Reading mutations in a minibinder against a CheY-like receiver domain

The target is a CheY chemotaxis protein or CheY-like receiver domain from Sphingomonadaceae: MKNLSSTLSVWPSQQPRPAILVVEDQIIIATAMHDSLIELGADVVGPCLTLQSALGVAASAKIDAAVLDVWLNGELSYPVADLLVQRRIPFLFTSSVNVDREPPQFHHFPRLLKPFSDEELRSALSALWTPPRTVPPTAPFAA

The starting design is a 72-residue minibinder: SKSTKELVDEILAVMYAFEFDSPLKRALEKYRNGEPIDENTPRGRRLLALLNSPKFEEQVDKIVAQRKARQQ

Structure prediction before any mutation:
Amino acid sequence: MKNLSSTLSVWPSQQPRPAILVVEDQIIIATAMHDSLIELGADVVGPCLTLQSALGVAASAKIDAAVLDVWLNGELSYPVADLLVQRRIPFLFTSSVNVDREPPQFHHFPRLLKPFSDEELRSALSALWTPPRTVPPTAPFAA
Amino acid sequence: SKSTKELVDEILAVMYAFEFDSPLKRALEKYRNGEPIDENTPRGRRLLALLNSPKFEEQVDKIVAQRKARQQ
Repeated sequence: MKNLSSTLSVWPSQQPRPAILVVEDQIIIATAMHDSLIELGADVVGPCLTLQSALGVAASAKIDAAVLDVWLNGELSYPVADLLVQRRIPFLFTSSVNVDREPPQFHHFPRLLKPFSDEELRSALSALWTPPRTVPPTAPFAA
Repeated sequence: SKSTKELVDEILAVMYAFEFDSPLKRALEKYRNGEPIDENTPRGRRLLALLNSPKFEEQVDKIVAQRKARQQ
């Protein structure tokens, strides 16, 4: 039976409805992301429109992944990113074109530059969720 | 108070400035072009609830006011 397809699932099997934190200060954009994520089969945490609310949610809520805007109402969101790193929650940044003053510790995190599409959002989230995927010829690691 | 058509125009102007090409944006463009919102779909019902929300309209008004202030 071949109804299991890697192209049908964005999320790992153990979390079929992942909780995705959205941090975006523009309510219209946050609403559009919420709609897209619901259609992908996720639960949305937030969206958080301010740094203060995002810090509170990121410290304690159940979160499987996050989409984090770099700028929130004129403030940088890197303190939220630090919390997500401490909690080992995978995340990606969203940012405007030509953002060029990123702290070096965040250079290697995935990033979506605005403008982006819902397809690009889906693809970037899928890339976050595939850490258990190993090189195909490798047998299970357990001894 | 603001008509639904006026609200949709303001929402789209903001979305074009921030450029997330989302299904919500495309649904609003279809509405502006004369297609009714499909109340028989979950997305259509969510969109109608959003457009009829005084709380959401207030947030759009704040964004529009902020953009006008920046243009001066």

The site centres on a target helix that runs from hydrophobic I27, I28 and I29, past T31 and A32, to acidic D35 and E39. Nearby lie Q26, a loop carrying P115, F116 and S117, and acidic D118. The starting binder gathers side chains from helices 1 and 4 around the target's I28 and meets D35 and D118 with arginines from helices 2 and 3.

Every structure and every change in binding described here is computed, not measured. Each variant is compared with the parent sequence, meaning the best design up to that point.

1. What does R43W do in the binder's helix 3? Result: predicted affinity decreases sharply. R43 forms a salt bridge with the target's D35 and rests against E39, whereas the tryptophan variant cannot be placed reliably on the target. A large, uncharged ring may fit poorly beside these acidic residues. The parent sequence stays.

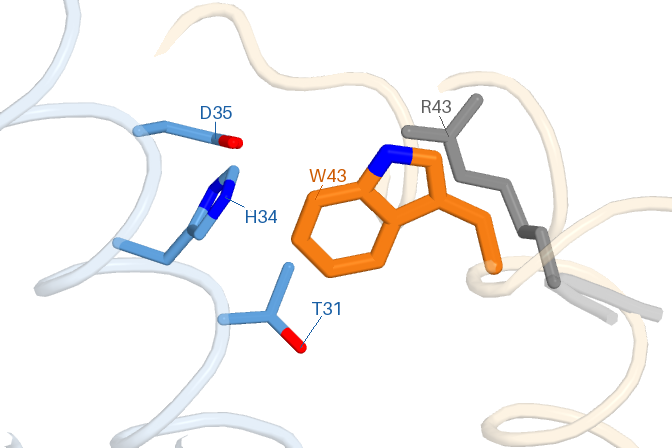
R43W is shown near target T31, H34 and D35, with the old side chain gray, the new one orange and target residues blue. The close-ups each come from a single predicted structure, whose polar contacts are dashed; the text counts only contacts that most of the models share.

2. How does F18I, in helix 1, fare? Result: predicted affinity increases greatly, and this variant becomes the parent sequence. Phenylalanine lies against the target's Q26 and I29, while isoleucine keeps only I29. The binder's F56 also trades target I28 for T31, and its F20 leaves S117 and D118. Removing the bulky ring may let the surfaces settle together better, though the contacts alone do not explain so large a gain.

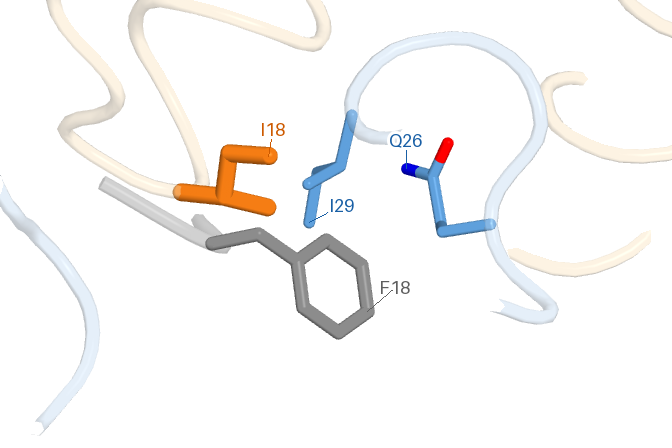
F18I is shown beside target Q26 and I29.

3. What happens when R43H in helix 3 is paired with Q59Y in helix 4? Result: there is a large decrease in predicted affinity, and neither mutation is kept. The parent's R43 pairs with target D35 and its Q59 lies against I27, but the variant has no dependable binding arrangement. Both positions receive rings, and either could be responsible.

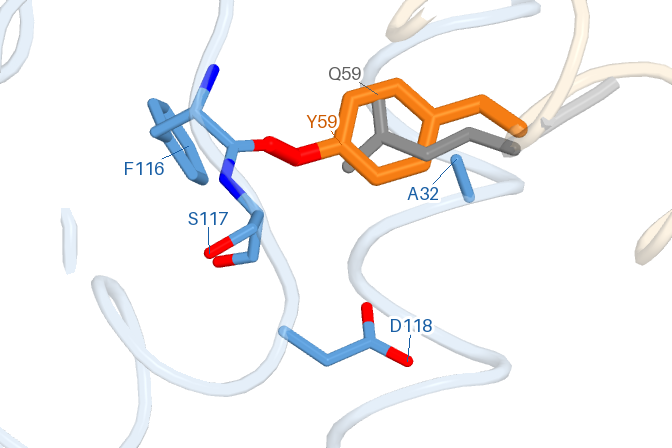
Q59Y appears with target A32, F116, S117 and D118, with the old binder overlaid on the new pose.

4. What about S22K, in the loop before helix 2, together with Q59E? Result: predicted affinity decreases steeply, so the parent sequence stands. S22 only grazes the target's A32 and S36, and Q59 meets I27. With a long positive side chain at one position and a negative one at the other, the binder's placement becomes uncertain. This variant alone cannot separate their effects.

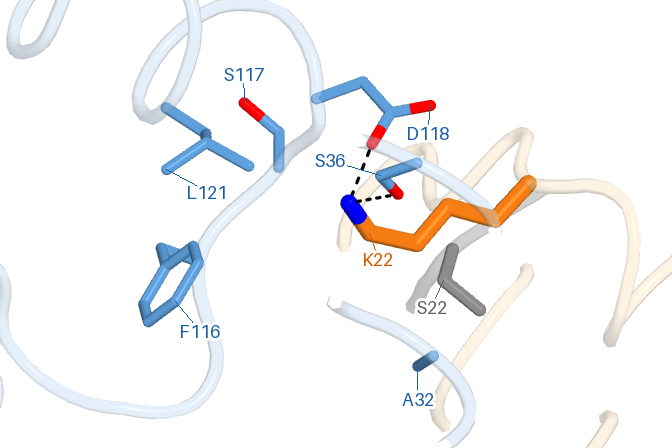
S22K is shown among target A32, S36, F116, S117, D118 and L121.

5. Does L47H in helix 3 change the prediction? Result: predicted affinity decreases, and leucine stays. L47 has no consistent contact with the target, while histidine touches target D35 and hydrogen-bonds to it. Meanwhile the binder's R43 loses its salt bridge to that same aspartate. The new bond may not repay the disturbance to its surroundings.

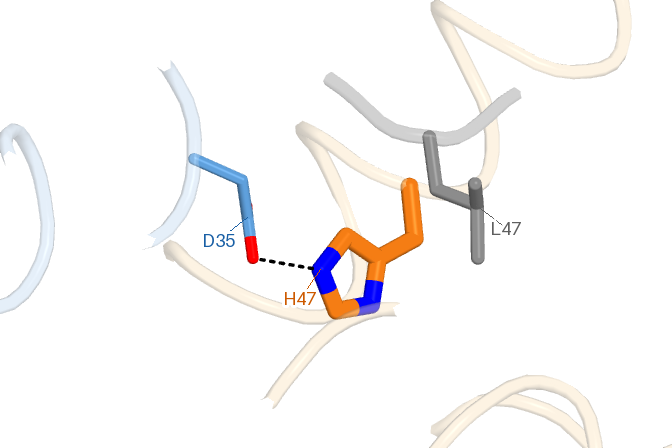
L47H is shown with target D35.

6. What follows from I11L in helix 1? Result: predicted affinity is about the same, and the mutation is not carried forward. Either side chain rests on the target's I28, as suits two similar hydrocarbons. The binder does shift: V14 and M15 leave I28, I18 moves from target I29 to P115, and F20 picks up S36 and S117. These gains and losses appear to balance.

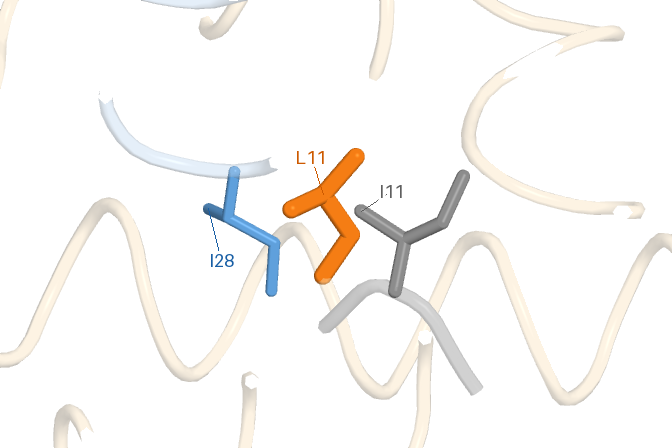
I11L is shown with target I28.

7. How does the design respond to R46D in helix 3? Result: predicted affinity decreases greatly, and R46 is retained. In the parent sequence, this arginine lies against the target's I38 and forms a salt bridge with E39. The aspartate variant yields no trustworthy pose. A short, negative side chain is plausibly repelled by the target's D35 and E39.

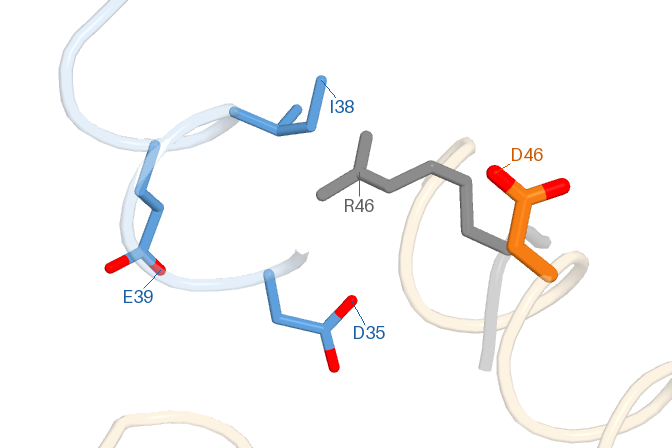
R46D is shown near target D35, I38 and E39.

8. What does R67Y do, toward the end of helix 4? Result: predicted affinity hardly changes, and the parent sequence stays. Arginine makes no lasting contact, and tyrosine only brushes the target's Q26. In this pose the ring seems to cover too little surface to matter.

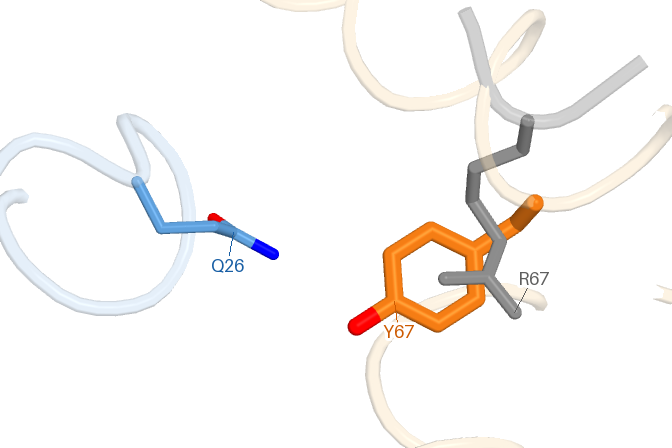
R67Y is shown with target Q26.

9. What if I11L is combined with Q59S? Result: predicted affinity holds roughly level, and neither mutation is adopted. Position 11 stays on the target's I28, while position 59 moves from I27 to I28. The binder's L50 gains target I27 and its P23 gains E39, but M15 loses I28 and R46 loses its salt bridge to E39, among other adjustments. The interface seems able to rearrange around a small residue at 59.

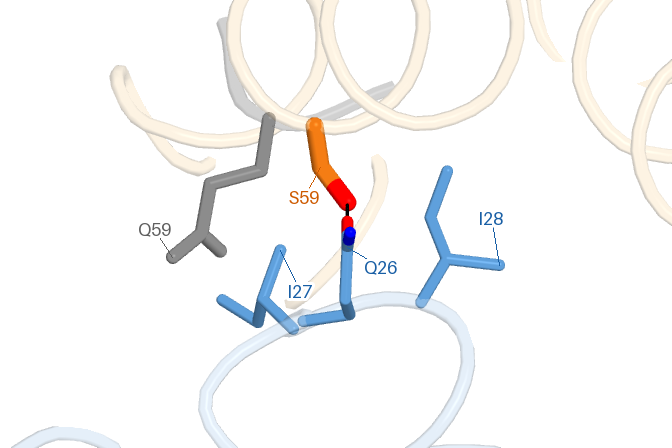
Q59S appears with target Q26, I27 and I28, with the old binder overlaid on the new pose.

10. What is the effect of F56D in helix 4? Result: a steep decrease in predicted affinity leaves the parent sequence in place. Phenylalanine spans the target's I27 and T31, whereas aspartate reaches only I27. The binder's F20 also loses target I29, and R46 loses its salt bridge to E39 while gaining H34. Replacing a broad hydrophobic face with a charge beside an isoleucine is probably costly.

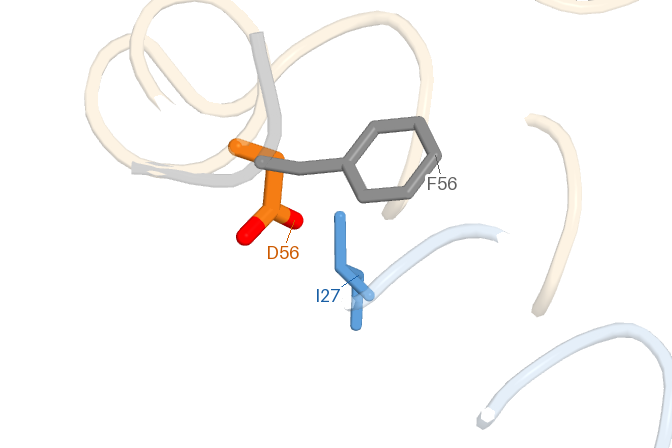
F56D appears with target I27, with the old binder overlaid on the new pose.

11. How does F56M fare at the same position? Result: predicted affinity again decreases greatly, so F56 stays. Methionine keeps the target's I27 but loses T31. Because methionine is hydrophobic, charge cannot explain both outcomes at 56. The ring's shape and its reach to T31 are the likelier requirements in this parent.

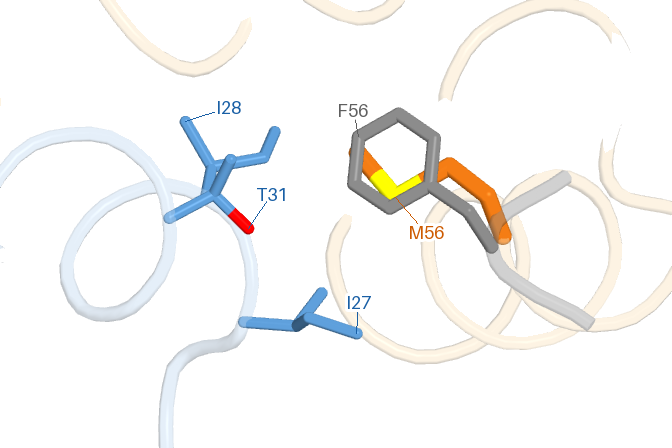
F56M is shown near target I27, I28 and T31.

12. What does Q59E do by itself? Result: predicted affinity is essentially unchanged, and glutamine is kept. Glutamate has nearly the same shape and lies against the target's I27 just as glutamine does. The loss in variant 4 therefore points to S22K, either alone or in combination with Q59E.

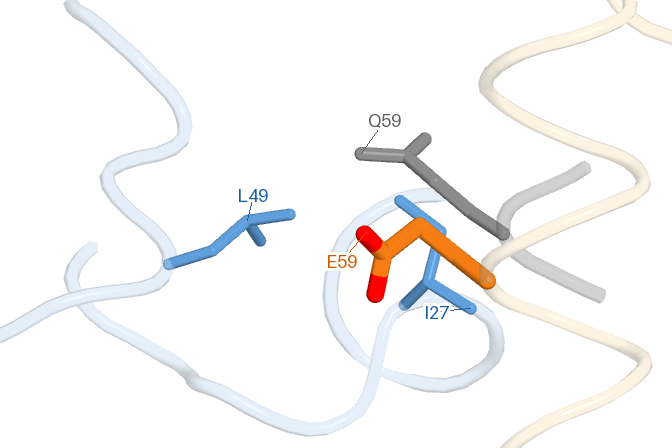
Q59E is shown with target I27 and L49.

13. What comes of F20E, in the loop after helix 1, with I63Y in helix 4? Result: predicted affinity increases, and both mutations enter the parent sequence. F20 sits against the target's I29, A32 and F116, while glutamate only skims I29 and A32. Position 63 goes from faint contact with target Q26 and I27 to lying across Q26, I27 and I28, with a hydrogen bond to Q26. Tyrosine's ring and hydroxyl suit such a mixed surface, but this pairing cannot assign credit to either mutation.

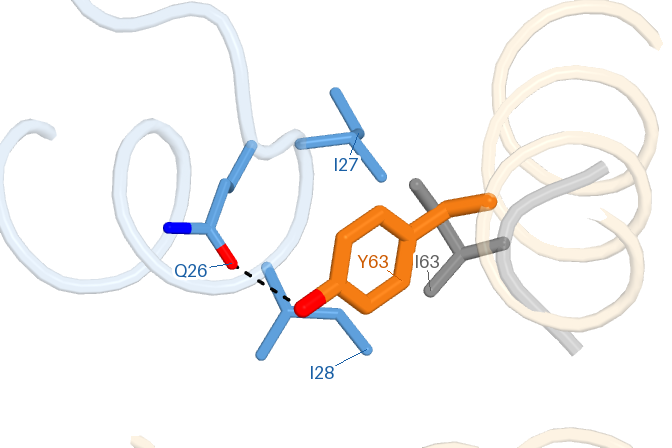
I63Y is shown beside target Q26, I27 and I28.

14. How does this parent sequence take Q59F? Result: predicted affinity decreases sharply, and the mutation is dropped. Glutamine contacts the target's I27, but with phenylalanine the binder has no reliable placement. Since glutamate and serine appear in tolerated variants, and tyrosine in a much poorer one, aromatic bulk at 59 may be the difficulty.

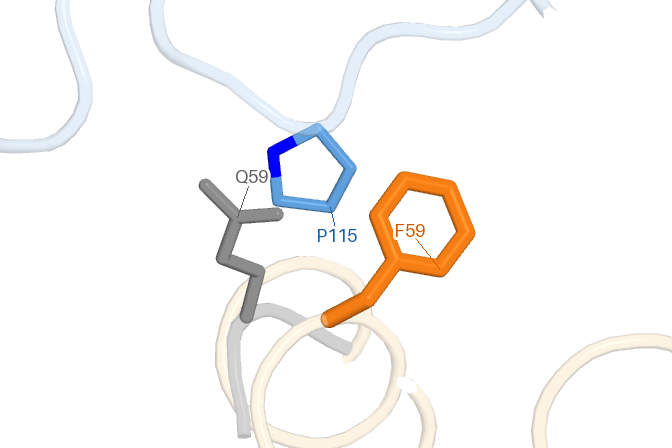
Q59F appears with target P115, with the old binder overlaid on the new pose.

15. What happens with I18K in helix 1? Result: there is little change in predicted affinity, and I18 stays. Isoleucine touches the target's I29, while lysine finds no steady partner. The binder shifts, taking V14 and M15 off target I28 and moving P23 from D118 to D35, S36 and E39. This fits the idea that F18I helps mainly by removing phenylalanine.

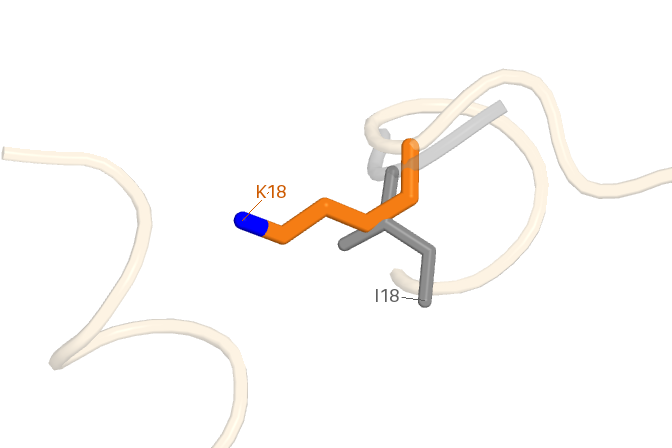
I18K is shown with the old binder overlaid on the new pose and no target residue near enough to draw.

16. Does D21H, in the loop after helix 1, make a difference? Result: predicted affinity remains about level, and the parent sequence is kept. Aspartate lightly touches the target's F116, S117 and D118, and histidine makes no persistent contact. Those glancing contacts seem to contribute little.

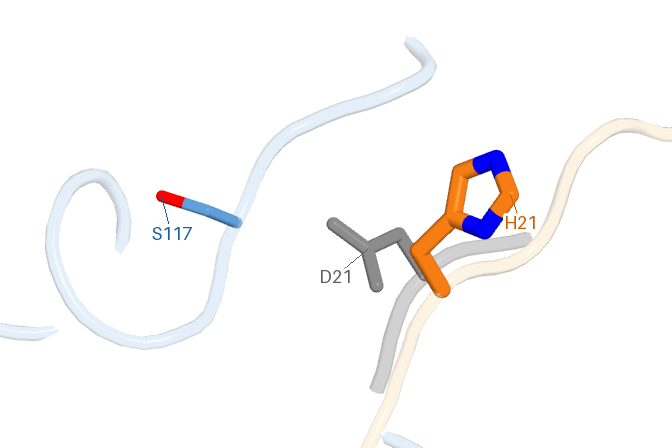
D21H is shown with target S117.

17. What does Y63S do in helix 4? Result: predicted affinity stays about the same, and Y63 is retained. Serine gives up the hydrogen bond to the target's Q26 and the packing across Q26, I27 and I28, merely grazing I27. The tyrosine's contacts thus appear dispensable here. That hints at a role for F20E in variant 13, although F20E is not tested alone.

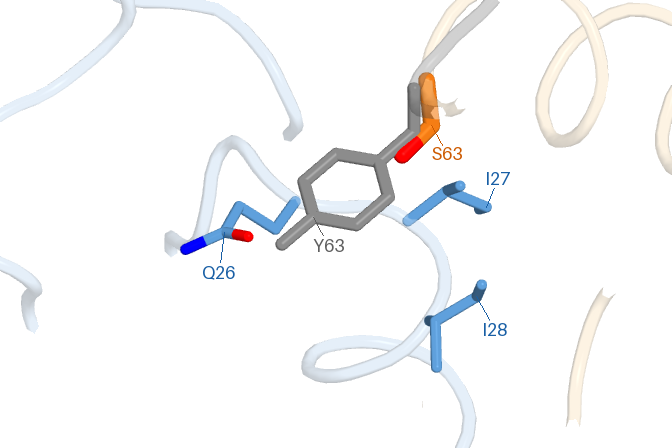
Y63S is shown near target Q26, I27 and I28.

18. How does R67Y fare now that the parent carries E20 and Y63? Result: predicted affinity increases, and the mutation is carried forward. Where arginine has no regular partner, tyrosine rests on the target's P115. The binder shifts so that I18 leaves target I29 for P115 and F116, E20 meets S117, and V14 and M15 leave I28. Aromatic rings often stack well on proline, which may explain the gain. The same mutation is neutral in variant 8, so its value seems to depend on the surrounding sequence.

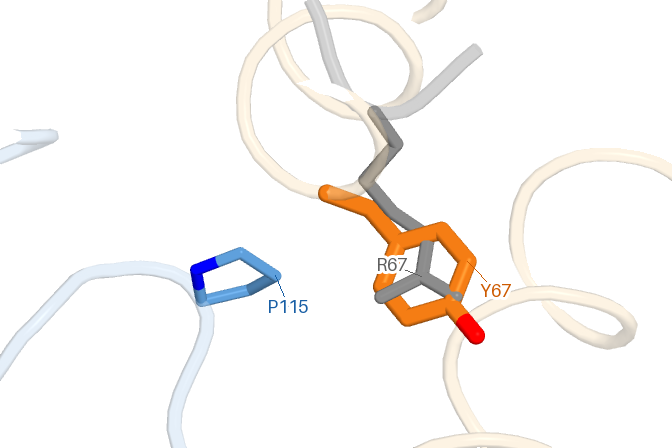
R67Y appears with target P115, with the old binder overlaid on the new pose.

19. What does reversing a charge with R43E do in helix 3? Result: predicted affinity is largely unaffected, and R43 stays. By now the arginine only brushes the target's D35, and glutamate makes no stable contact. Unlike in variant 1, there is no salt bridge at 43 to lose, which may explain the tolerance.

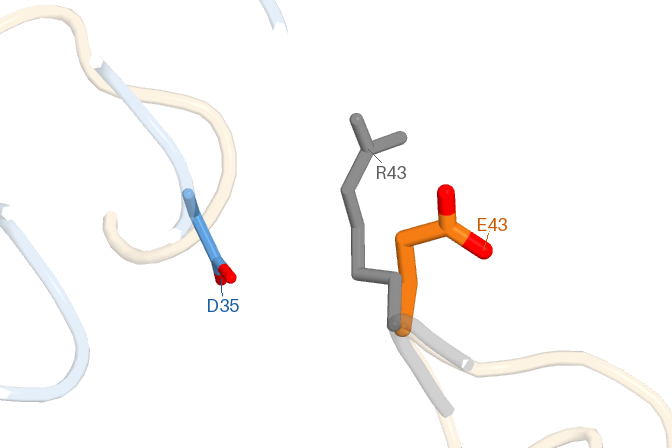
R43E is shown with target D35.

The best design overall is variant 18, which carries F18I, F20E, I63Y and R67Y and has far higher predicted affinity than the start: SKSTKELVDEILAVMYAIEEDSPLKRALEKYRNGEPIDENTPRGRRLLALLNSPKFEEQVDKYVAQYKARQQ

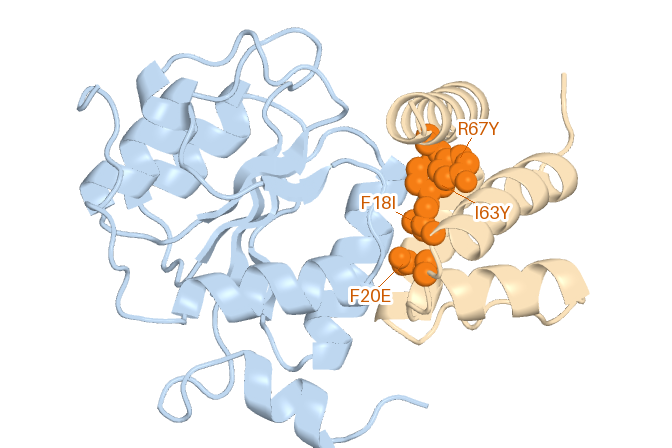
The whole final complex is shown with the target pale blue, the binder pale orange and side chains that differ from the start as orange spheres.

For this target, the predictions favor a hydrophobic cover over I27, I28 and the neighbouring helix surface. In the confidently modelled final complex, the binder's I11, L50, V60 and Y63 surround target I28, L24 lies on T31 and A32, and Q59 hydrogen-bonds to the backbone of I27. Position 11 accepts leucine, 59 accepts modest polar side chains, and 63 tolerates serine in the parent tested. Phenylalanine is strongly preferred at 56 where it is tested, although it is not among the final contacts.

At the target's loop, the predictions favor isoleucine at binder position 18 and tyrosine at 67, both against P115, in the company of E20 and Y63. The binder's E20 and D21 make backbone-mediated hydrogen bonds with target D118, despite E20 bringing a like charge close. The other acidic residues of the site are met by arginines: binder R46 pairs with D35, R26 with E39 and R70 with E120.

The predictions disfavor aspartate at binder position 46, aromatic rings at 59, phenylalanine at 18, histidine at 47 and probably lysine at 22. Tryptophan at 43 also fares badly where it replaces a salt-bridging arginine. Because the binder shifts as its sequence changes, each preference is most dependable in the parent sequence where it appears.